# Designing a nanobody against a START-like domain protein

The target, a START-like domain-containing protein from Bacteroidota: MPQQMKQFELEYVLQASQKVIFDRLSNPSGLSEWFADDVNQKGKVYTFIWDGSEQQAELITKKDNRLIRFHWLDSEDEDSYFEFKIEIDALTNDLSLIITDFADEDEIEESIELWDTQIAELKHVLGI

The starting nanobody: EVQLVESGGGLVQAGGSLRLSCVASGIIVEDNYLAWYRQPPGNERDWVATIRLDTKGRADSVKGRFTVSRDNAKNTLYLQMNSLEPEDTATYYCWDRNSKIWGQGTLVTVSS

This is the structural model for those sequences.
């Protein structure tokens, strides 16, 4: 039986420029620095590699320097996606990375821990 | 021994606001993975929001309306609920992932 996945969002404040961050969110070489061991792109399909295992995602939407959204091709929930969005506070210039993802209710906490680990690696790569 | 005590629930009209509190003992709120869950009448318990270190997460259904926060000096977790809707009616629970302890809950009723 398919389970209804829950949509959630996370906010991370990052001390780096919008263009630097978006390159690491959108380009295969940038994503391979922190998100996966290797990333390849052919057309709209991204192949992410972890420990020799491949997972493919389709690029759904890309808005330069603002947003990129992917759908895992092997997902049982056809409406699910993961998304990176950049928001800049007009007053303070603080950059927020907003991550939207989907997970089963009982996996929400583990998903957040995984994102925390991934974002910690992004911060490490960027020196922030 | 971990204890979590929620408060701040009550009856409120749609469009109104409430702030829930969860006072913790036996753990340090700043160092722990804490979450708010809610159980609507006759339904299963749903995740609402989480705070862990510098990370805040929340369910899409409460995006833009609910904000989780903490006061480390008072060892207290908060849920600020704005623009309340009748479907937000539920018993709200505080939960600590490490100890797996739940609070006893606080009832929020939103009337139309």
């Amino acid at each position: 039986m398919p389970q209804q996945m829950k949509q959630f969002e996370l906010e991370y404040v990052l001390q780096a420029s919008q263009k630097v961050i978006f390159d690491r969110l959108s380009n295969p070489s940038g994503l391979s620095e922190w998100f996966a061991d290797d990333v390849n792109q052919k057309g709209k399909v991204y192949t992410f590699i972890w420990d020799g295992s491949e997972q493919q995602a389709e690029l759904i939407t890309k808005k330069d320097n603002r947003l990129i959204r992917f759908h895992w091709l092997d997902s049982e929930d056809e409406d699910s996606y993961f998304e990176f969005k950049i928001e800049i506070d007009a007053l303070t210039n603080d950059l927020s990375l907003i991550i939207t993802d989907f997970a089963d209710e009982d996996e929400i906490e583990e998903s957040i821990e995984l994102w925390d680990t991934q974002i910690a690696e992004l911060k490490h790569v960027l020196g922030i | 021994e971990v204890q979590l005590v929620e408060s701040g629930g009550g009856l409120v009209q749609a469009g109104g606001s409430l702030r829930l509190s969860c006072v913790a003992s036996g753990i340090i709120v700043e160092d722990n993975y804490l979450a708010w869950y809610r159980q609507p009448p006759g339904n299963e318990r749903d995740w609402v929001a989480t705070i862990r270190l510098d990370t805040k997460g929340r369910a899409d259904s409460v995006k833009g309306r609910f904000t989780v926060s903490r006061d480390n000096a008072k060892n207290t977790l908060y849920l600020q609920m704005n623009s309340l809707e009748p479907e937000d009616t539920a018993t709200y629970y505080c939960w600590d992932r490490n100890s797996k302890i739940w609070g006893q809950g606080t009832l929020v009723t939103v009337s139309s």

The site combines a target strand, Lys6 to Tyr12, with an acidic helical stretch, Ile108 to Asp116. Numbering is sequential along each chain and follows no antibody scheme.

All structures and binding outcomes here are computer predictions, not measurements. Each candidate adds mutations to the template, the best nanobody so far, and is compared with it.

## The loops facing the helix

What does Arg52Asn do in CDR2?

Result: Computed binding goes down. Arg52 forms a salt bridge with target Asp116, which a short, neutral asparagine cannot reproduce. The candidate has no reliable pose, so that explanation is an inference.

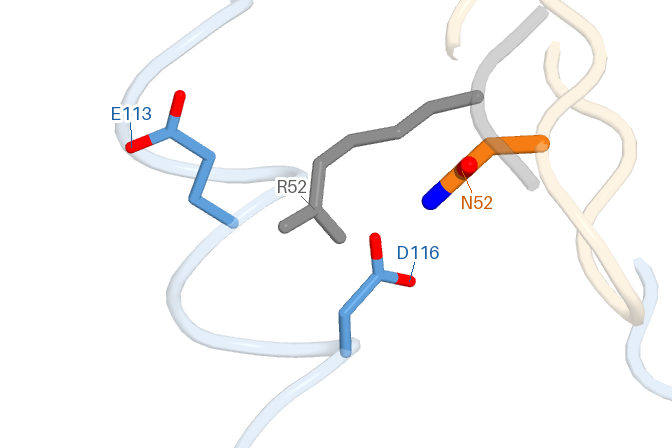
Arg52Asn near target Glu113 and Asp116, with the old side chain gray, the new one orange and target residues blue. These views use one predicted model apiece and draw its polar contacts as dashes; only those that persist from model to model count as bonds in the text.

What about Tyr33Thr/Asp54Glu/Ala59Ile, across CDR1 and CDR2?

Result: The trio is expected to hurt. Tyr33 rests on target Glu109, Ile112 and Glu113, while Asp54 and Ala59 only graze the strand. Losing the ring is a plausible cause, but the mutations come together and their placement is uncertain.

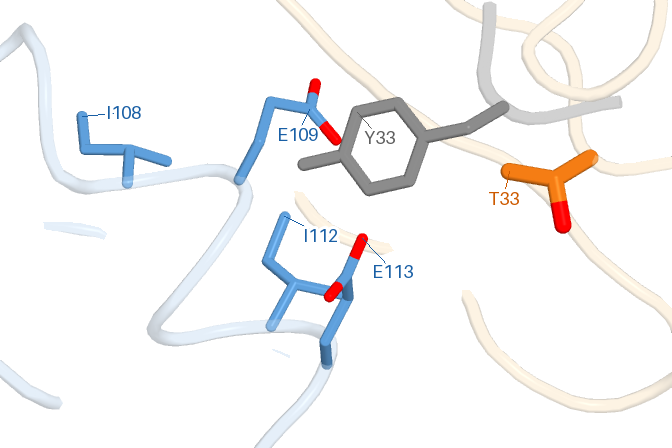
Tyr33Thr with target Ile108, Glu109, Ile112 and Glu113.

How does Asp54Glu/Arg97Pro fare?

Result: Computed binding drops, and no dependable pose emerges. Proline gives up the salt bridge from Arg97, in CDR3, to target Glu113 and constrains the backbone. Either mutation could be responsible.

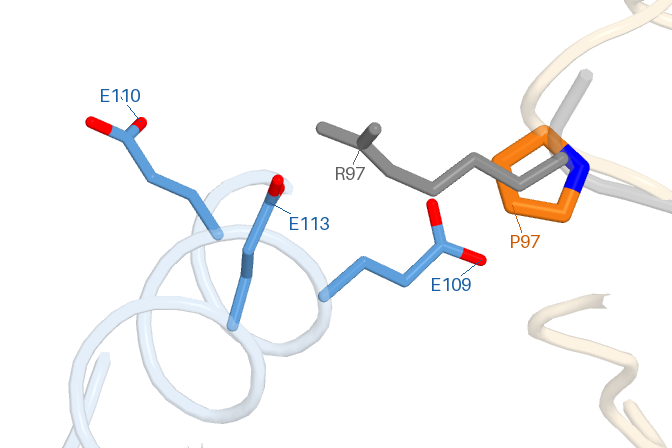
Arg97Pro with target Glu109, Glu110 and Glu113.

## Along the strand and across to CDR3

What happens with Gly57Asn/Arg58Asn in CDR2?

Result: Computed binding goes down sharply. Gly57 lies lightly against target Glu9 and Leu10, and Arg58 holds Glu9 through both a backbone hydrogen bond and a salt bridge. The pair adds bulk and removes charge here, and the model cannot place it confidently.

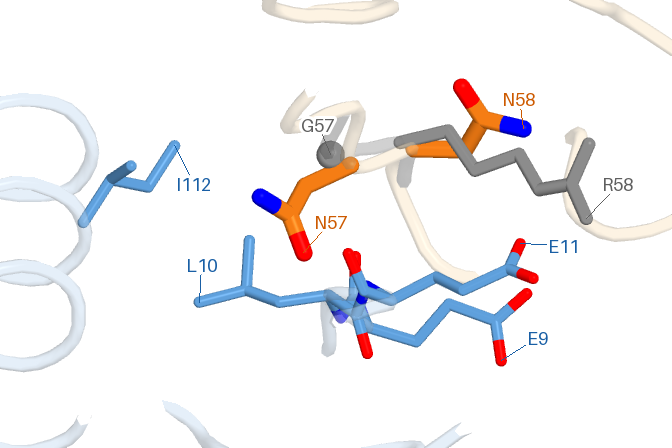
Gly57Asn/Arg58Asn laid onto the template's pose, with target Glu9, Leu10, Glu11 and Ile112.

And Trp95Gln, in CDR3?

Result: This mutation is expected to hurt. Trp95 lies against target Glu109, and glutamine probably cannot replace its broad surface, though there is no trustworthy pose to inspect.

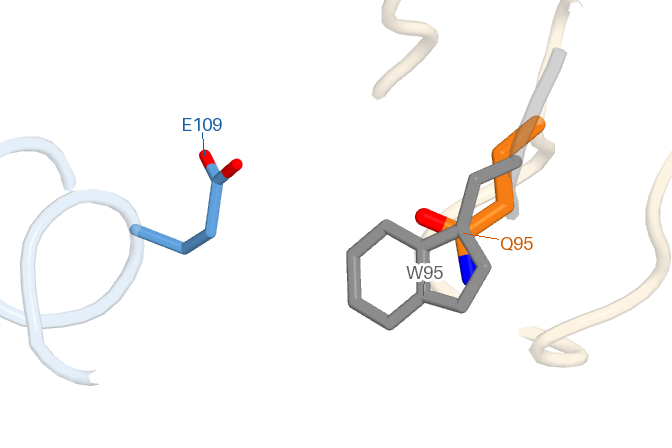
Trp95Gln beside target Glu109.

What does Arg58Asn do alone?

Result: Computed binding falls steeply, so this mutation needs no partner to do damage. The pose is unresolved, but asparagine could in principle keep the backbone bond to target Glu9. That points to the loss of the long, positive side chain.

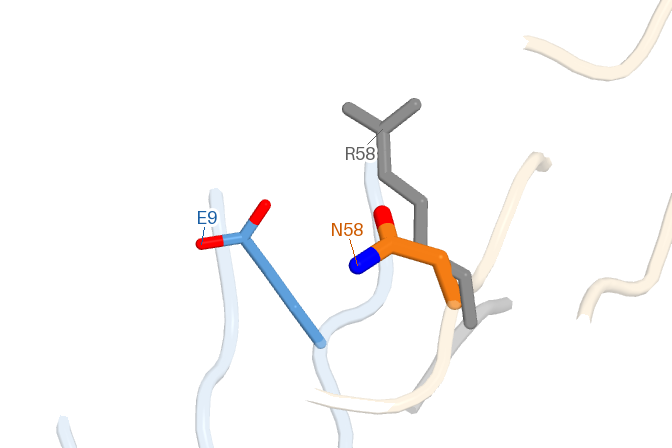
Arg58Asn beside target Glu9.

Where does Asp54Asn/Thr55Ile/Arg97Phe lead?

Result: Computed binding goes far down, with no settled pose. Thr55 touches target Tyr12 and Asp116 and hydrogen-bonds to the latter. Isoleucine lacks its hydroxyl, and phenylalanine cannot keep Arg97's salt bridge, so there are several suspects.

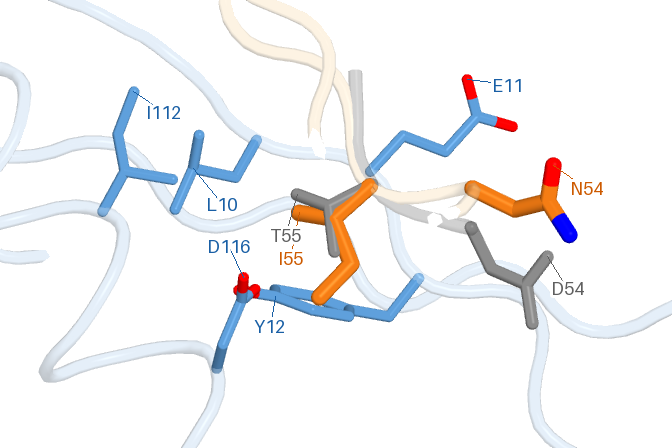
Asp54Asn/Thr55Ile laid onto the template's pose, with target Leu10, Glu11, Tyr12, Ile112 and Asp116.

How about Gly57Tyr by itself?

Result: It is expected to hurt badly, and the pose becomes uncertain. Gly57 sits between nanobody residues 56 and 58, whose backbones pair with target Glu11 and Glu9. A side chain here may crowd that pairing or disfavor a shape that glycine adopts easily.

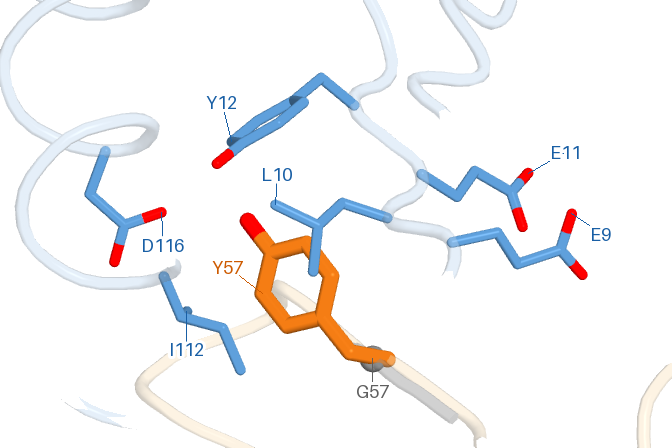
Gly57Tyr laid onto the template's pose, with target Glu9 to Tyr12, Ile112 and Asp116.

## Around Glu109 and Glu113 on the target helix

What comes of Asn32His/Arg97Val, in CDR1 and CDR3?

Result: Computed binding goes up substantially, and this candidate becomes the template. Neither residue at position 32 makes a steady contact. Val97 gives up the salt bridge to target Glu113 and only brushes Glu109, while Trp95 loses its packing there.

Elsewhere, Trp47 gains a backbone hydrogen bond to target Lys6, Arg52 settles against target Ile112, and Thr55 meets target Leu10. The nanobody may be seated differently, but the mutated residues' own contacts do not explain the gain.

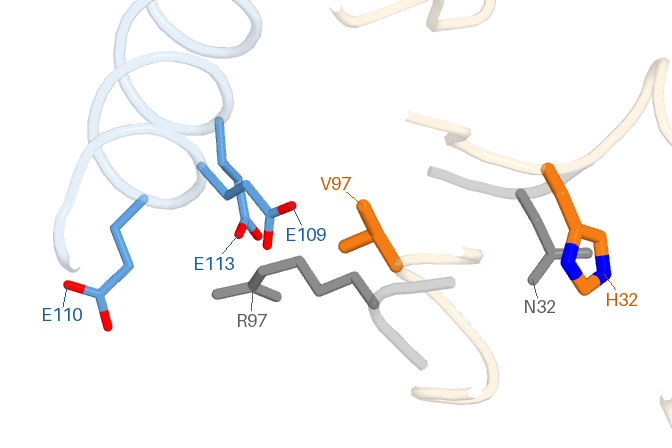
Asn32His/Arg97Val with target Glu109, Glu110 and Glu113.

What does Tyr33Phe/Arg58Lys/Val97Arg do on this template?

Result: The set is expected to help, and all three mutations carry forward. Tyr33 has no steady contact in the outgoing template, whereas Phe33 covers target Glu109, Ile112 and Glu113. The restored Arg97 lies against both glutamates and forms salt bridges with them.

Lys58 keeps the backbone bond to target Glu9 without the salt bridge, and Arg52 leaves target Ile112. A ring and a positive charge plausibly suit this greasy, acidic patch, though neither is tested separately.

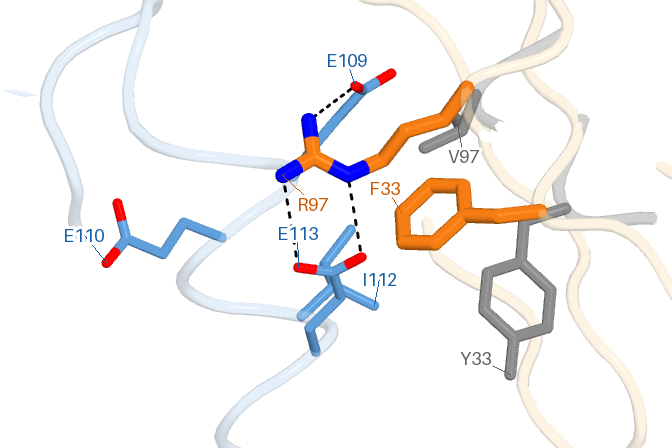
Tyr33Phe/Val97Arg with target Glu109, Glu110, Ile112 and Glu113.

How does Phe33Leu/Asp54Glu compare?

Result: Computed binding suffers a large drop. Leu33 still touches target Glu109 and Glu113 but misses Ile112. Trp47 also loses target Ile112, along with its bond to target Lys6. Meanwhile, Asp54's salt bridge to target Lys123 fades to a glancing contact with Glu54. Poorer coverage of the isoleucine may matter, but either mutation could contribute.

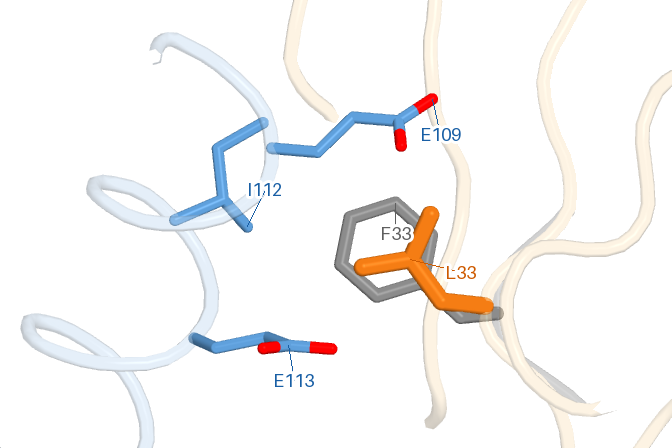
Phe33Leu with target Glu109, Ile112 and Glu113.

## CDR2 and its neighbors on the helix

What does Arg52Asn do in the current template?

Result: Computed binding goes up, making this the new template. Asn52 replaces the salt bridge to target Asp116 with a hydrogen bond. Asp54 loses its bridge to target Lys123, and Thr55 leaves target Leu10, so the contacts offer no obvious reason for the gain. The same mutation is expected to hurt the starting design, which shows that its effect depends on the surrounding sequence.

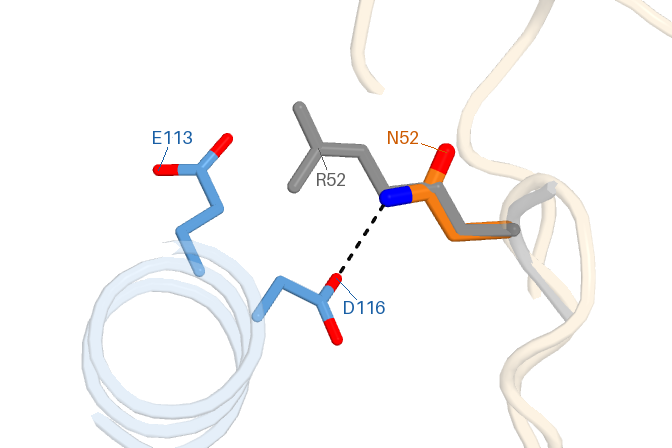
Arg52Asn with target Glu113 and Asp116.

What follows from Phe33Trp/Lys56Arg/Arg97Ser?

Result: Together they are expected to hurt considerably. Trp33 keeps target Glu109 and Ile112 but loses Glu113, and Ser97 offers a hydrogen bond to Glu109 in place of the salt bridges. Arg56 preserves the backbone bond to target Glu11.

Asp54 regains target Lys123, but Tyr37, Thr50 and Thr55 all lose packing against the helix. A looser fit there is the likely cost.

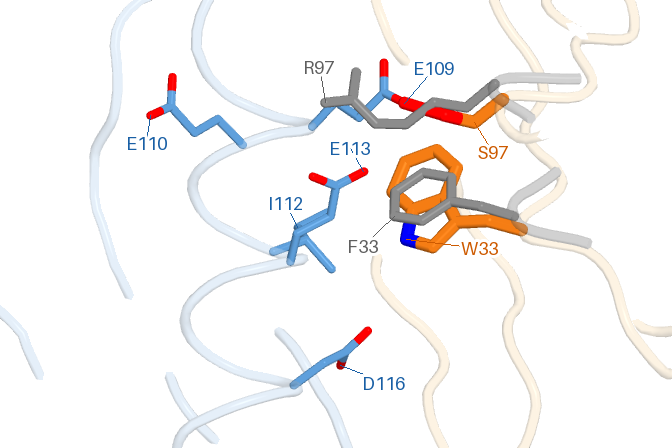
Phe33Trp/Arg97Ser with target Glu109, Glu110, Ile112, Glu113 and Asp116.

What about Phe33Ile/Lys56Val/Lys58Glu?

Result: Computed binding plunges, leaving no credible pose. The ring over the target helix is gone, as are the positive charges on the residues that pair with target Glu11 and Glu9. Glu58 may well repel Glu9, although its share of the loss is unknown.

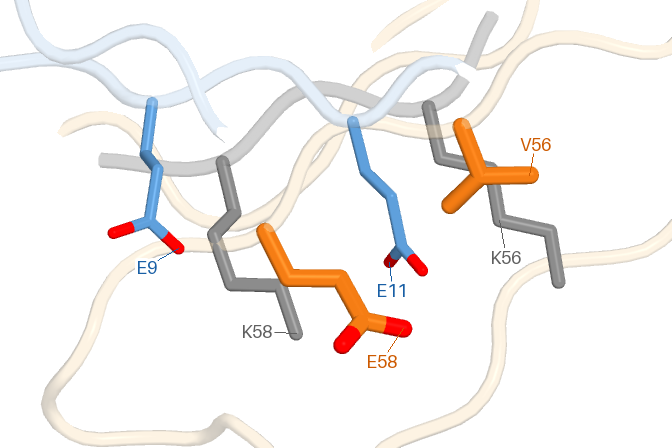
Lys56Val/Lys58Glu with target Glu9 and Glu11.

How does Lys58Arg/Arg97Tyr turn out?

Result: Computed binding goes down by a wide margin. Arg58 recovers the salt bridge to target Glu9. Tyr97, however, only rests against target Glu109, forfeiting the bridges to it and to Glu113, and Tyr37 loses its packing on Glu109. Since earlier templates accommodate Arg58, position 97 is the likelier cause.

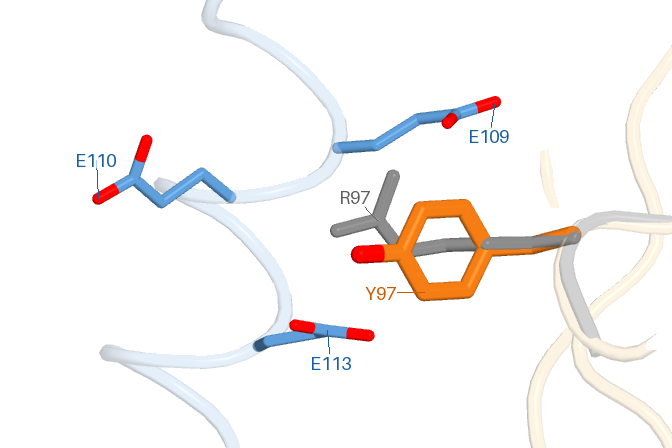
Arg97Tyr with target Glu109, Glu110 and Glu113.

What does Thr50Asn/Gly57Phe bring to CDR2?

Result: The pair is expected to hurt severely, and the model finds no convincing placement. Thr50 sits against target Ile112, a poor partner for the more polar asparagine. Phe57 puts a ring beside the target strand, echoing Gly57Tyr.

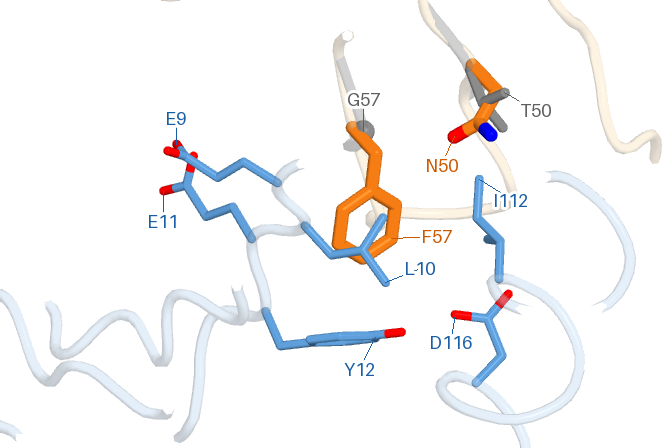
Thr50Asn/Gly57Phe laid onto the template's pose, with target Glu9 to Tyr12, Ile112 and Asp116.

And Asn52Gly/Arg97Lys?

Result: Computed binding declines. Lys97 keeps the packing and salt bridges with target Glu109 and Glu113, but Gly52 makes no steady contact. Thr55 also leaves target Asp116, bonding instead to the backbone of target Glu11, while Asp54 regains target Lys123. Losing the hold on Asp116 seems the more probable cost.

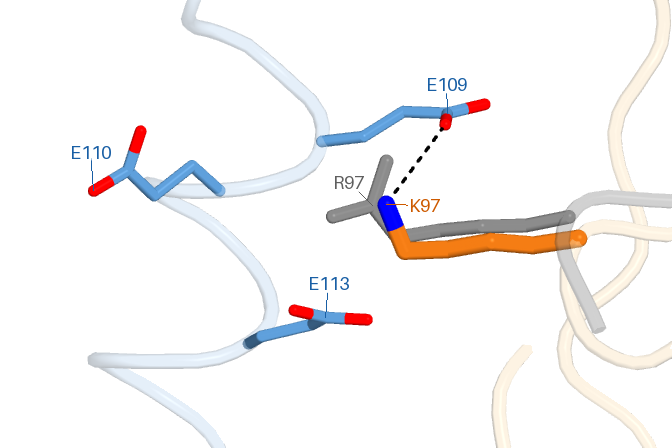
Arg97Lys with target Glu109, Glu110 and Glu113.

## What this target wants

The best design overall carries Asn32His/Tyr33Phe/Arg52Asn/Arg58Lys. Its modelled interface is confident, and its computed binding is far above the starting nanobody's.

Its sequence: EVQLVESGGGLVQAGGSLRLSCVASGIIVEDHFLAWYRQPPGNERDWVATINLDTKGKADSVKGRFTVSRDNAKNTLYLQMNSLEPEDTATYYCWDRNSKIWGQGTLVTVSS

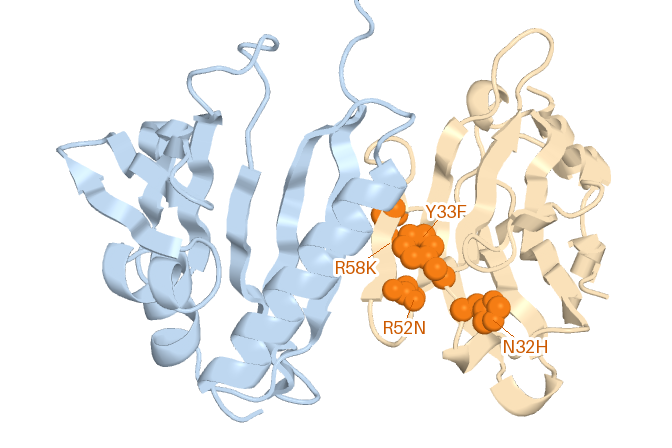
The final complex, with the target pale blue, the nanobody pale orange and side chains that differ from the start as orange spheres.

Along the strand, the predictions favor backbone pairing from nanobody residues 56, 58 and 60 to target Glu11, Glu9 and Gln7. They prefer glycine at 57 and a long, positive side chain at 58, where a salt bridge appears optional. Framework Lys63 also bridges to target Glu9.

On the helix, they favor covering target Ile112 with Phe33, Trp47 and Thr50. Target Glu109 takes hydrogen bonds from Tyr37 and Trp95, and both it and Glu113 pair with Arg97, although valine at 97 appears in one much improved candidate. In the final design, target Asp116 suits the small hydrogen-bond donors Asn52 and Thr55. His32 accompanies a large predicted gain for reasons that remain unclear.

The predictions argue against bulk at 57, asparagine at 58 and glutamine at 95. More tentatively, because these mutations only appear in combination, they disfavor losing the ring at 33, enlarging it to tryptophan, or placing a negative charge at 58.